Sequence edits in a nanobody modelled against a Pseudomonas RHS repeat protein

The binder, a 124-residue nanobody (VHH), covers a run of β-strands and connecting loops on an RHS repeat domain-containing protein from Pseudomonas. This surface mixes aromatic and aliphatic side chains with scattered charges.

Target sequence: VTAYQYDDAGRLVAFFSGDDEPTSYEHDNGFVRVVRRGQAVWKYERNDQGDITRKTDPNGHVTDYSYNKYGQLTGVWYPDHNCHRLVWNERGQLTEEQLPNGGVKRYRYDDLGRQVAREDEYGALTQYQW

Starting binder: EVQLVESGGGLVQPGGSLRLSCAASRFSATINYLYWVRQAPGKGLEWVSEINSNTGSTKYPDSVKGRFTISRDNAKNTLYLQMNSLRPEDTAVYYCAASDRFIPLPGGPPFIYRGQGTLVTVSS

Predicted structure:
Amino acid sequence: VTAYQYDDAGRLVAFFSGDDEPTSYEHDNGFVRVVRRGQAVWKYERNDQGDITRKTDPNGHVTDYSYNKYGQLTGVWYPDHNCHRLVWNERGQLTEEQLPNGGVKRYRYDDLGRQVAREDEYGALTQYQW
Amino acid sequence: EVQLVESGGGLVQPGGSLRLSCAASRFSATINYLYWVRQAPGKGLEWVSEINSNTGSTKYPDSVKGRFTISRDNAKNTLYLQMNSLRPEDTAVYYCAASDRFIPLPGGPPFIYRGQGTLVTVSS
């Protein structure tokens, strides 16, 4: 059995599982800032657009997130300082992922925005016909 | 901030169709899934459609599969639900809803944000 509680603005403030420990959600400026479940606390920091820029987990481990001027995710910086980078072209399409282990994935698109090729981190190419 | 406003509800006969709309002030980079959910009188929230905001992939429970279609118009920041072959058991308040990409919800709710809802009544 699950139950949801919302405030008057339609924002989730509590979630109840049939197992017992409820989850509470604290909002700041219309976005979730703190989540609590039992003793566990997650904290979220945001930019002016409301995108999460930093997550602090219950053990104090920090993940940072970066975005370009179009609001697209460009980087995830893990607590061990490894990162996952994302590269977007001028049309807003994802062209490259640089994985935390150093591997690189690449993507190509046609003029209609459809993905026509994907290259995995081992160099294996997959092509798509439209 | 995410603001969601539903419209398009009303009274319709069994077998009829309705198209619901959900206007959003913006879809933030933190939103990974968009949903239509419903609440029938005396019942909890029930998921009835999902669209992945990044890939456009859709998903439906068996109760509405083949009858309901979720879609999105990115240029207008609008989410739609086309409901066909409506049945009396589809009577509910329908909400559009959104999840948040990085909030950890193992076993938790996908519906961090929702609108005020729009009533759909299917009745002779």
């Amino acid at each position: 059995v699950t139950a949801y509680q919302y405030d008057d603005a339609g924002r989730l403030v509590a979630f109840f599982s049939g197992d017992d420990e409820p989850t509470s959600y604290e909002h700041d400026n219309g976005f979730v800032r703190v989540v609590r479940r039992g003793q566990a606390v997650w904290k979220y920091e945001r930019n002016d657009q409301g995108d999460i820029t930093r997550k602090t987990d219950p053990n104090g481990h920090v993940t940072d997130y970066s975005y370009n001027k179009y609001g697209q995710l460009t980087g995830v910086w893990y607590p061990d300082h490894n990162c996952h980078r994302l590269v977007w072209n001028e049309r807003g399409q994802l062209t490259e992922e640089q994985l935390p282990n150093g591997g690189v994935k690449r993507y190509r698109y046609d003029d209609l925005g459809r993905q026509v090729a994907r290259e995995d981190e081992y160099g294996a190419l997959t092509q798509y016909q439209w | 901030e995410v603001q969601l406003v539903e419209s398009g509800g009303g009274l319709v006969q069994p077998g009829g169709s309705l198209r619901l709309s959900c206007a959003a002030s913006r879809f933030s980079a933190t939103i990974n899934y968009l949903y239509w959910v419903r609440q029938a009188p005396g019942k909890g929230l029930e998921w009835v459609s999902e669209i992945n905001s990044n890939t456009g992939s859709t998903k439906y429970p068996d109760s509405v599969k083949g009858r309901f279609t979720i879609s999105r118009d990115n240029a207008k920041n609008t989410l739609y639900l086309q409901m066909n072959s409506l049945r009396p058991e589809d009577t509910a308040v329908y909400y559009c809803a959104a999840s948040d990409r990085f909030i950890p919800l193992p076993g938790g709710p996908p519906f961090i944000y929702r609108g005020q809802g729009t009533l759909v009544t299917v009745s002779s």

Numbering is sequential along each chain and follows no antibody scheme. Initially, CDR3 stretches across the strands from target Tyr4 to Tyr65, while CDR1 sits by target Asp51. All structures and outcomes are computed, not measured, with each effect drawn from a comparison of predicted interfaces. Each variant is made from and compared with the template, the best design so far.

1. Changing Pro109 to Leu in CDR3 lowers computed binding. The proline rests against target Tyr4, Leu12 and Phe15, whereas the leucine variant cannot be placed reliably. The rigid ring may help to shape the loop for this patch.

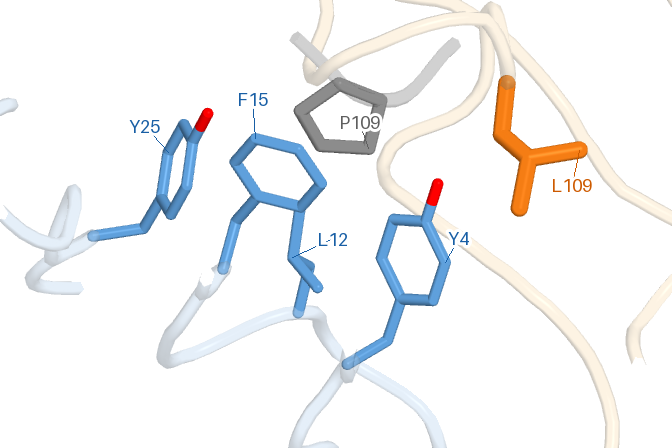
Pro109 to Leu, with the old side chain gray, the new one orange, and target Tyr4, Leu12, Phe15 and Tyr25 blue. Dashes in these pictures mark polar contacts in a single prediction; the discussion ignores those that don't recur across predictions.

2. Ala29 to Arg in CDR1, with Pro104 to Glu in CDR3, ranks better and becomes the template. Ala29 touches target Tyr67 and hydrogen-bonds through its backbone to Asp51; Arg29 forms a salt bridge with target Asp51 and a hydrogen bond to the Gly71 backbone. Neither residue at position 104 makes a steady contact, though binder Leu105 gains target Val35. The new charge pair plausibly helps, but neither edit is tested alone.

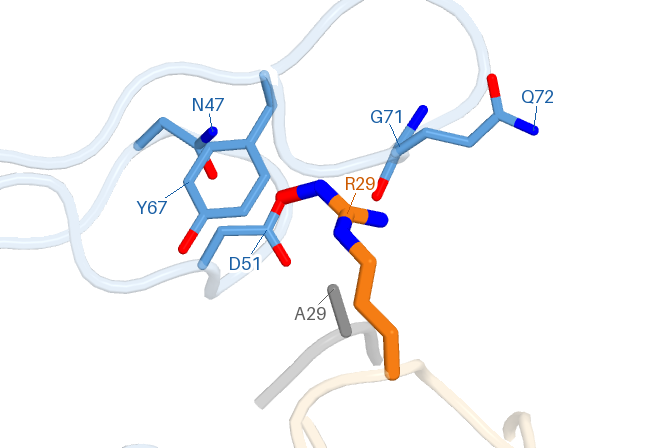
Ala29 to Arg beside target Asp51, Tyr67 and Gly71.

3. With Asp100 to Glu in CDR3, computed binding goes up, and the edit is carried forward. Both acids form a salt bridge with target Arg46, and binder Phe102 loses its contact with target Ile52. The extra methylene may let the charges meet in a better geometry.

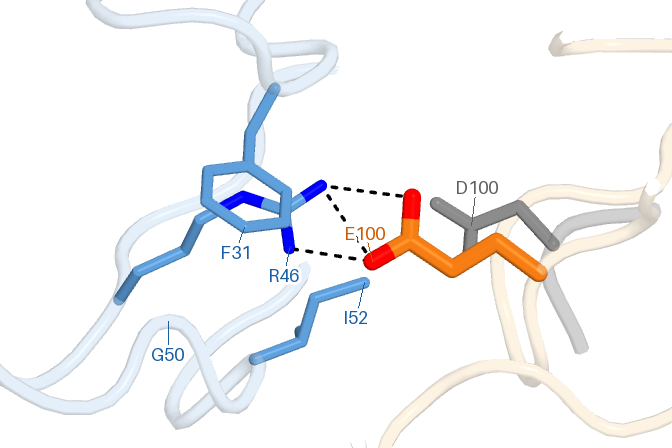
Asp100 to Glu near target Phe31, Arg46 and Ile52.

4. Arg101 to Ile plus Tyr113 to Leu, both in CDR3, ranks far worse. Position 101 stays marginal, and Leu113, like the tyrosine, lies against target Arg11. Binder Leu105 loses target Val35 and Trp42, although Glu104 gains a salt bridge to target Lys55. An aromatic ring may suit the arginine better than leucine does, but the edits are not separated.

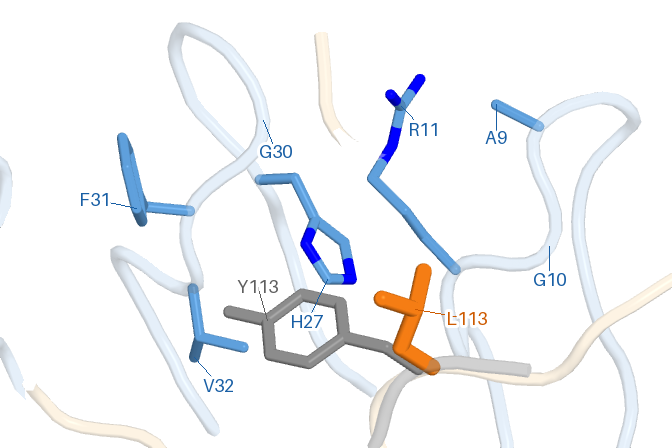
Tyr113 to Leu among target Arg11, His27 and Phe31.

5. Combining Gly107 to Met with Tyr113 to His sends computed binding sharply down. Position 107 only grazes the target in either form, while His113 keeps just a faint contact with target Arg11. Binder Glu1 loses its salt bridge to that arginine, and Leu105 again leaves target Val35 and Trp42. New contacts from binder Glu104 apparently do not compensate.

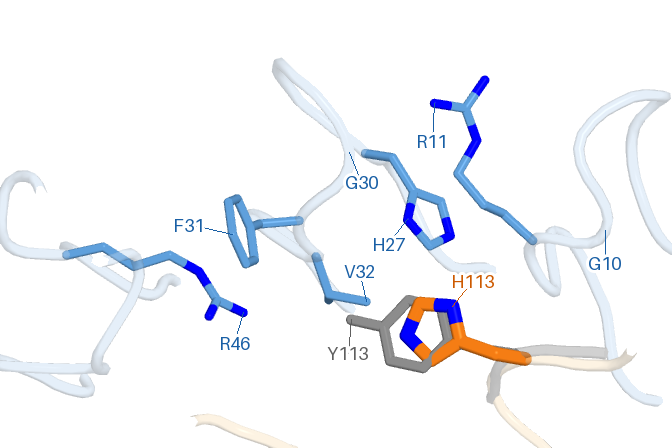
Tyr113 to His with target Gly10, Arg11 and Gly30.

6. Phe102 to Ser in CDR3 underperforms in silico. The phenyl ring lies against target Tyr65 and Leu73. Serine still touches Tyr65 and hydrogen-bonds to it and, through its backbone, to target Tyr44, but no longer reaches Leu73. Polar bonds seem a poor exchange for covering this hydrophobic patch.

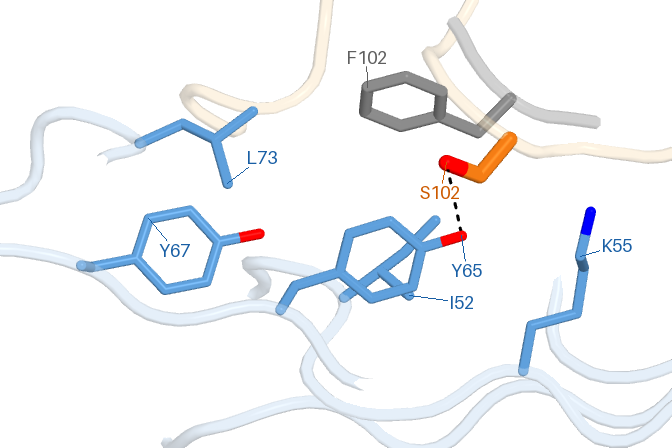
Phe102 to Ser beside target Tyr65 and Leu73.

7. The CDR1 pair Arg26 to Lys and Thr30 to Glu ranks worse. Position 26 has no steady contact before or after. Thr30 skims target Arg46, Gly50 and Asp51, whereas Glu30 finds no lasting partner. Repulsion from Asp51 is possible, but the contacts do not establish a cause.

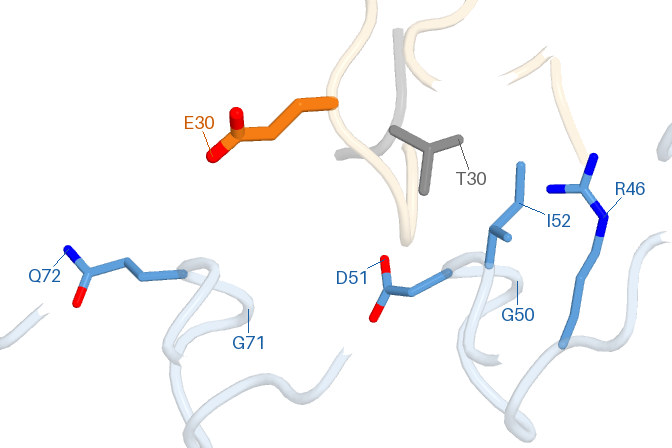
Thr30 to Glu near target Arg46, Gly50 and Asp51.

8. Glu100 to Asn brings a large fall in computed binding. The shorter, neutral side chain loses the salt bridge to target Arg46, and the binder shifts. Its Phe102 now meets target Val76 and His84, while its Arg29 loses packing against target Gln49 and Asp51. The charge pair thus appears to hold the binder in register.

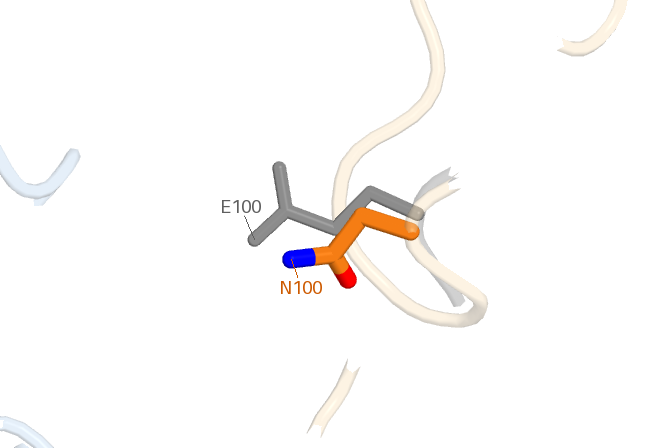
Glu100 to Asn, with the old binder laid onto the new pose and no target residue near enough to draw.

9. Computed binding goes down with Arg101 to Leu and Gly108 to Leu. Position 101 remains peripheral, while Leu108 settles against target Phe15, Thr23 and Arg37, a surface the glycine hardly reaches. The binder's N-terminus also gains contacts, but its Arg29 loses the salt bridge to target Asp51. Added bulk in one place may unseat another part of the interface.

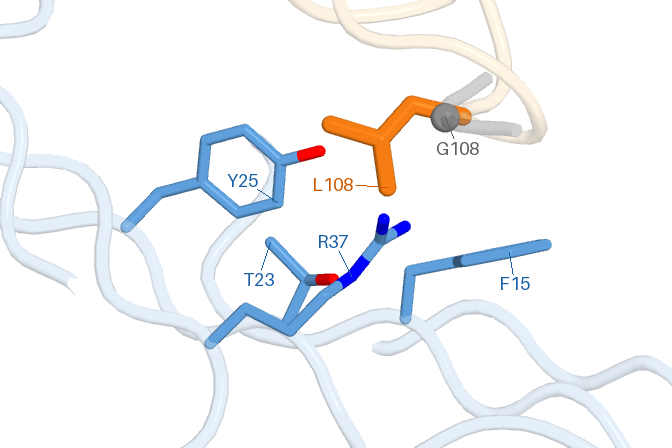
Gly108 to Leu with target Phe15, Thr23, Tyr25 and Arg37.

10. Thr30 to Arg with Ile103 to Phe ranks about level, so the template stays. Arg30 makes fuller contact than threonine, meeting target Phe31, Gly50 and Asp51, but approaches the like charge of Arg46. Phe103 keeps target Val32 and Tyr44 and trades Ile52 for Tyr25 and Val35. Binder Arg29 loses some packing, so gains and costs may cancel.

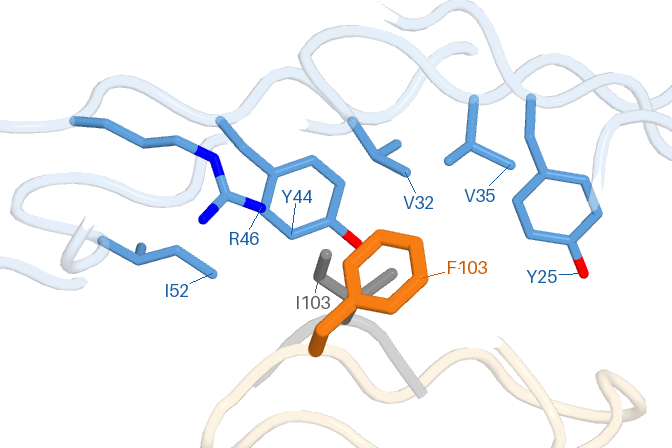
Ile103 to Phe among target Tyr25, Val32, Val35 and Tyr44.

11. The variant carrying Arg26 to Lys and Gly107 to Ile underperforms in silico. Neither position engages the target firmly in either form. Binder Leu105 loses target Val35 and Trp42, and the Pro106 backbone loses its hydrogen bond to target Arg37. A branched residue in place of glycine may distort this turn.

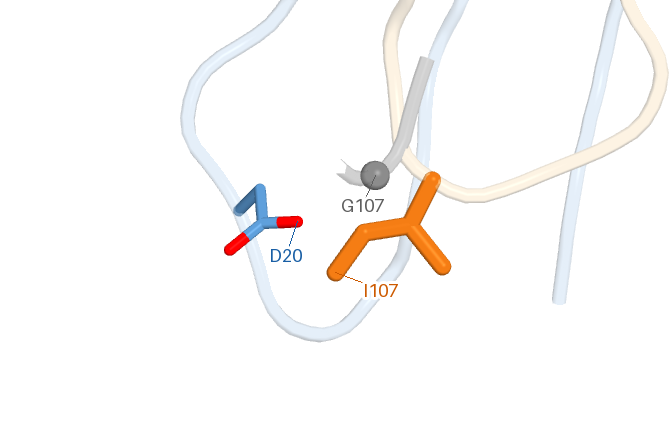
Gly107 to Ile near target Asp20.

12. Arg29 to His together with Glu100 to Trp ranks far worse. The original residues form salt bridges with target Asp51 and Arg46, respectively, and without them no dependable binding arrangement emerges. Variant 8 suggests that losing the acid could be enough, leaving the histidine's share unknown.

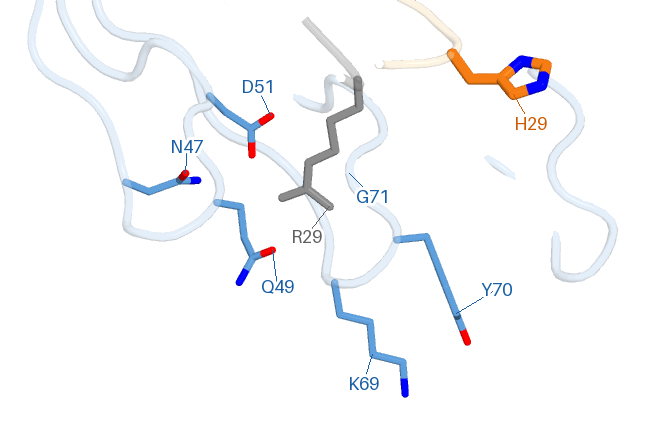
Arg29 to His, laid onto the earlier design's pose, with target Gln49, Asp51 and Gly71.

13. Ser28 to Met and Tyr113 to Trp leave computed binding essentially unchanged and are not kept. Met28 firms up a glancing contact with target Phe31, Trp113 keeps the tyrosine's contact with target Arg11, and binder Arg29 loses packing against target Asp51. Alongside variants 4 and 5, this suggests that position 113 suits a large aromatic ring.

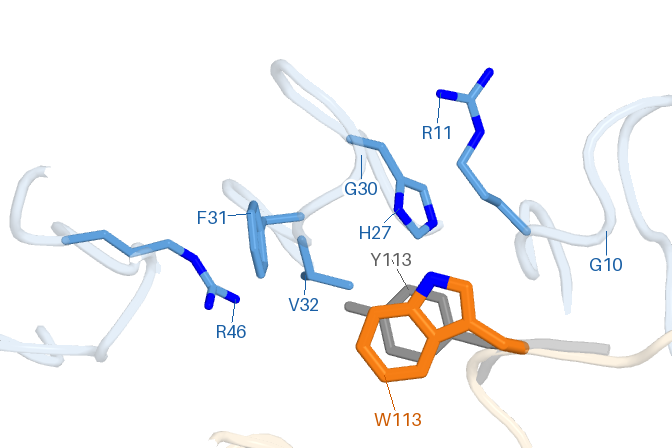
Tyr113 to Trp beside target Arg11, His27 and Phe31.

14. Ile103 to Gln underperforms in silico by a wide margin. Isoleucine nestles among target Val32, Tyr44 and Ile52, whereas glutamine only brushes Val32, Arg46 and Ile52. A polar amide is probably ill suited to this hydrophobic site, where burial would cost it hydrogen bonds to water.

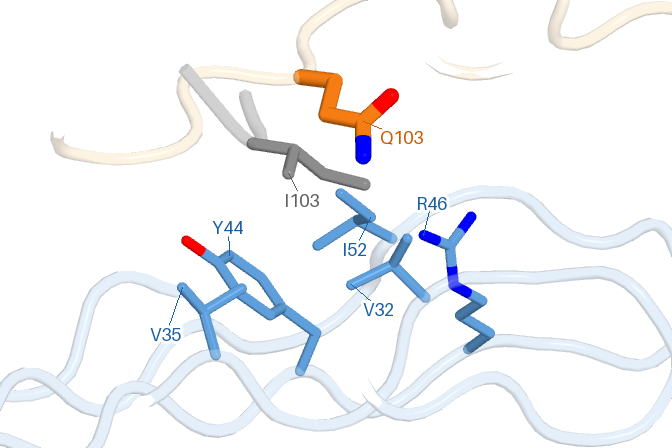
Ile103 to Gln among target Val32, Tyr44 and Ile52.

15. Arg101 to Pro with Pro106 to Gly outperforms the template in silico and replaces it. Position 101 still hardly meets the target, and Gly106 gives up the backbone hydrogen bond to target Arg37. The gains lie elsewhere: binder Thr30 meets target Gly50, the Phe102 backbone bonds to target Lys55, and Glu104 takes over target Val35 from Leu105. Redistributing stiffness along CDR3 may seat the loop better, though neither edit can be credited alone.

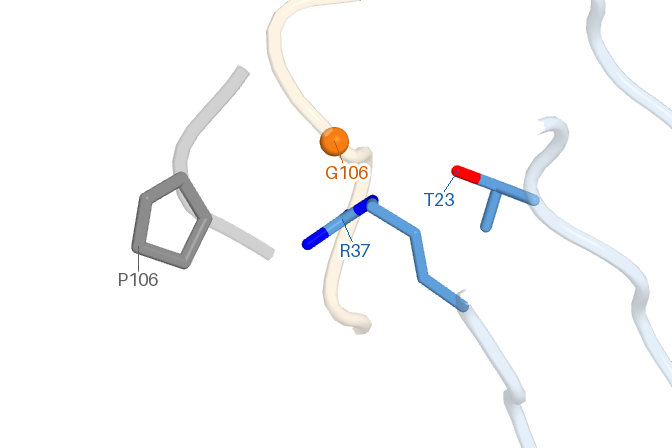
Pro106 to Gly near target Thr23 and Arg37, with the old binder laid onto the new pose.

16. With Phe102 to Val and Leu105 to Asn, computed binding drops steeply. Val102 touches target Tyr44, Ile52 and Tyr65 but loses Leu73 and the backbone hydrogen bond to Tyr44. Position 105 stays marginal, and binder Arg29 exchanges its salt bridge to target Asp51 for a backbone hydrogen bond. Loss of the ring echoes variant 6, although Asn105 may contribute.

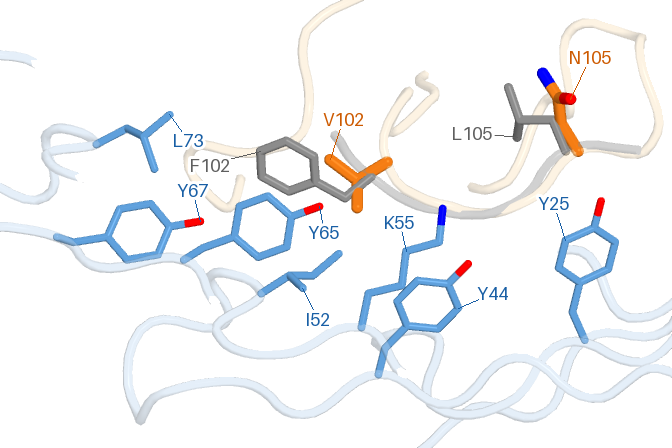
Phe102 to Val and Leu105 to Asn with target Tyr25, Tyr44, Tyr65 and Leu73.

17. Phe102 to Trp plus Gly106 to Ile ranks about the same and is not adopted. Trp102 retains target Tyr65 and Leu73, adding Ile52 and a hydrogen bond to Tyr67. Ile106 leans on target Arg37 and Trp42, while binder Glu104 loses target Val35 and moves its salt bridge from Arg37 to Lys55. The larger ring seems tolerated, though opposing effects could be hidden.

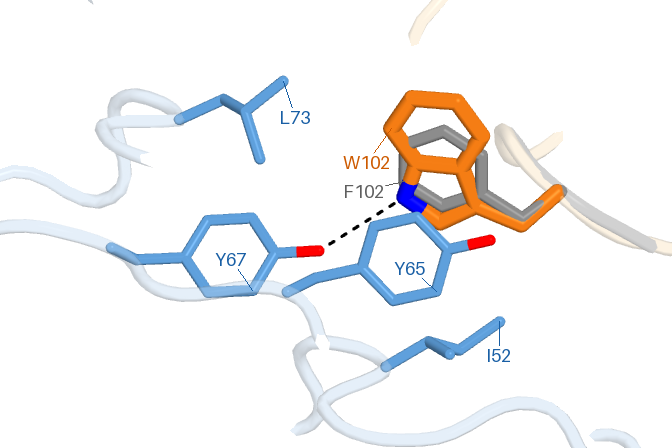
Phe102 to Trp beside target Ile52, Tyr65, Tyr67 and Leu73.

18. Asn32 to Ser in CDR1 ranks worse. Neither residue has a steady target contact, and binder Phe102 gains target Ile52. The contacts do not explain the result.

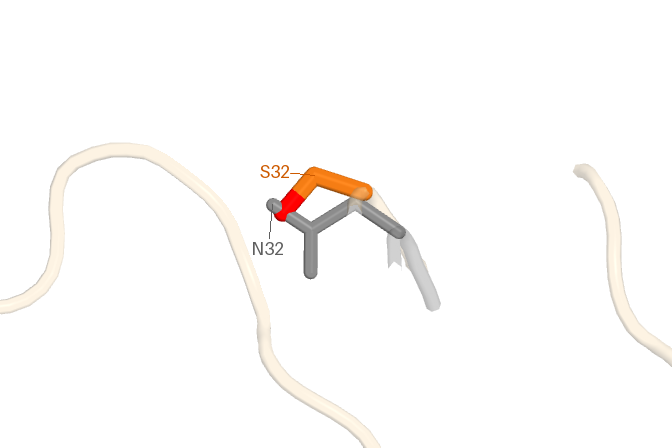
Asn32 to Ser, with no target residue close enough to draw.

The best design overall is variant 15, which ranks far better than the start and has a confidently predicted interface. It carries Ala29 to Arg, Asp100 to Glu, Arg101 to Pro, Pro104 to Glu and Pro106 to Gly.

Final binder: EVQLVESGGGLVQPGGSLRLSCAASRFSRTINYLYWVRQAPGKGLEWVSEINSNTGSTKYPDSVKGRFTISRDNAKNTLYLQMNSLRPEDTAVYYCAASEPFIELGGGPPFIYRGQGTLVTVSS

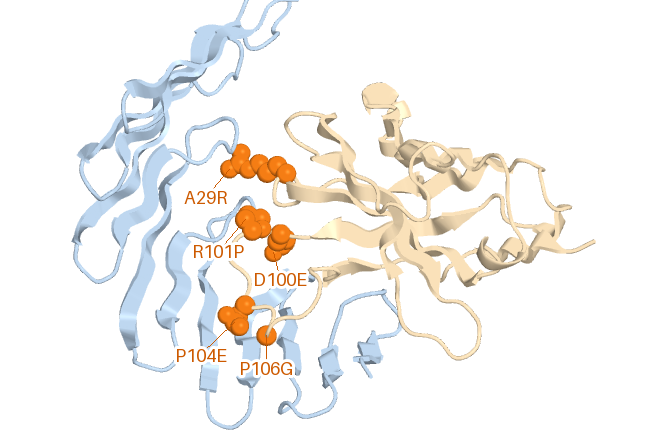
The final complex, with the target pale blue, the binder pale orange and side chains that differ from the start as orange spheres.

For this target, the predictions favor hydrophobic contacts flanked by matched charges. Binder position 100 calls for an acid facing target Arg46, preferably glutamate. Position 103 suits a hydrophobic side chain against target Val32 and Tyr44, and position 102 a large aromatic over target Tyr65 and Leu73. Proline is favored at 109, against target Tyr4 and Phe15. Paired edits give less direct support for binder Arg29 facing target Asp51, Glu104 facing target Arg37, and tyrosine or tryptophan at 113 against target Arg11. Backbone hydrogen bonds from binder Phe111, Ile112 and Arg114 to target Tyr6, Leu12 and Gly10 also support the modelled interface.

The predictions disfavor removing the binder's charge at 100, shrinking 102, making 103 polar or exchanging Asn32 for serine and, less certainly, putting bulky residues in place of Gly107 or Gly108. Extra contacts tend to bring no predicted benefit when they displace an existing salt bridge.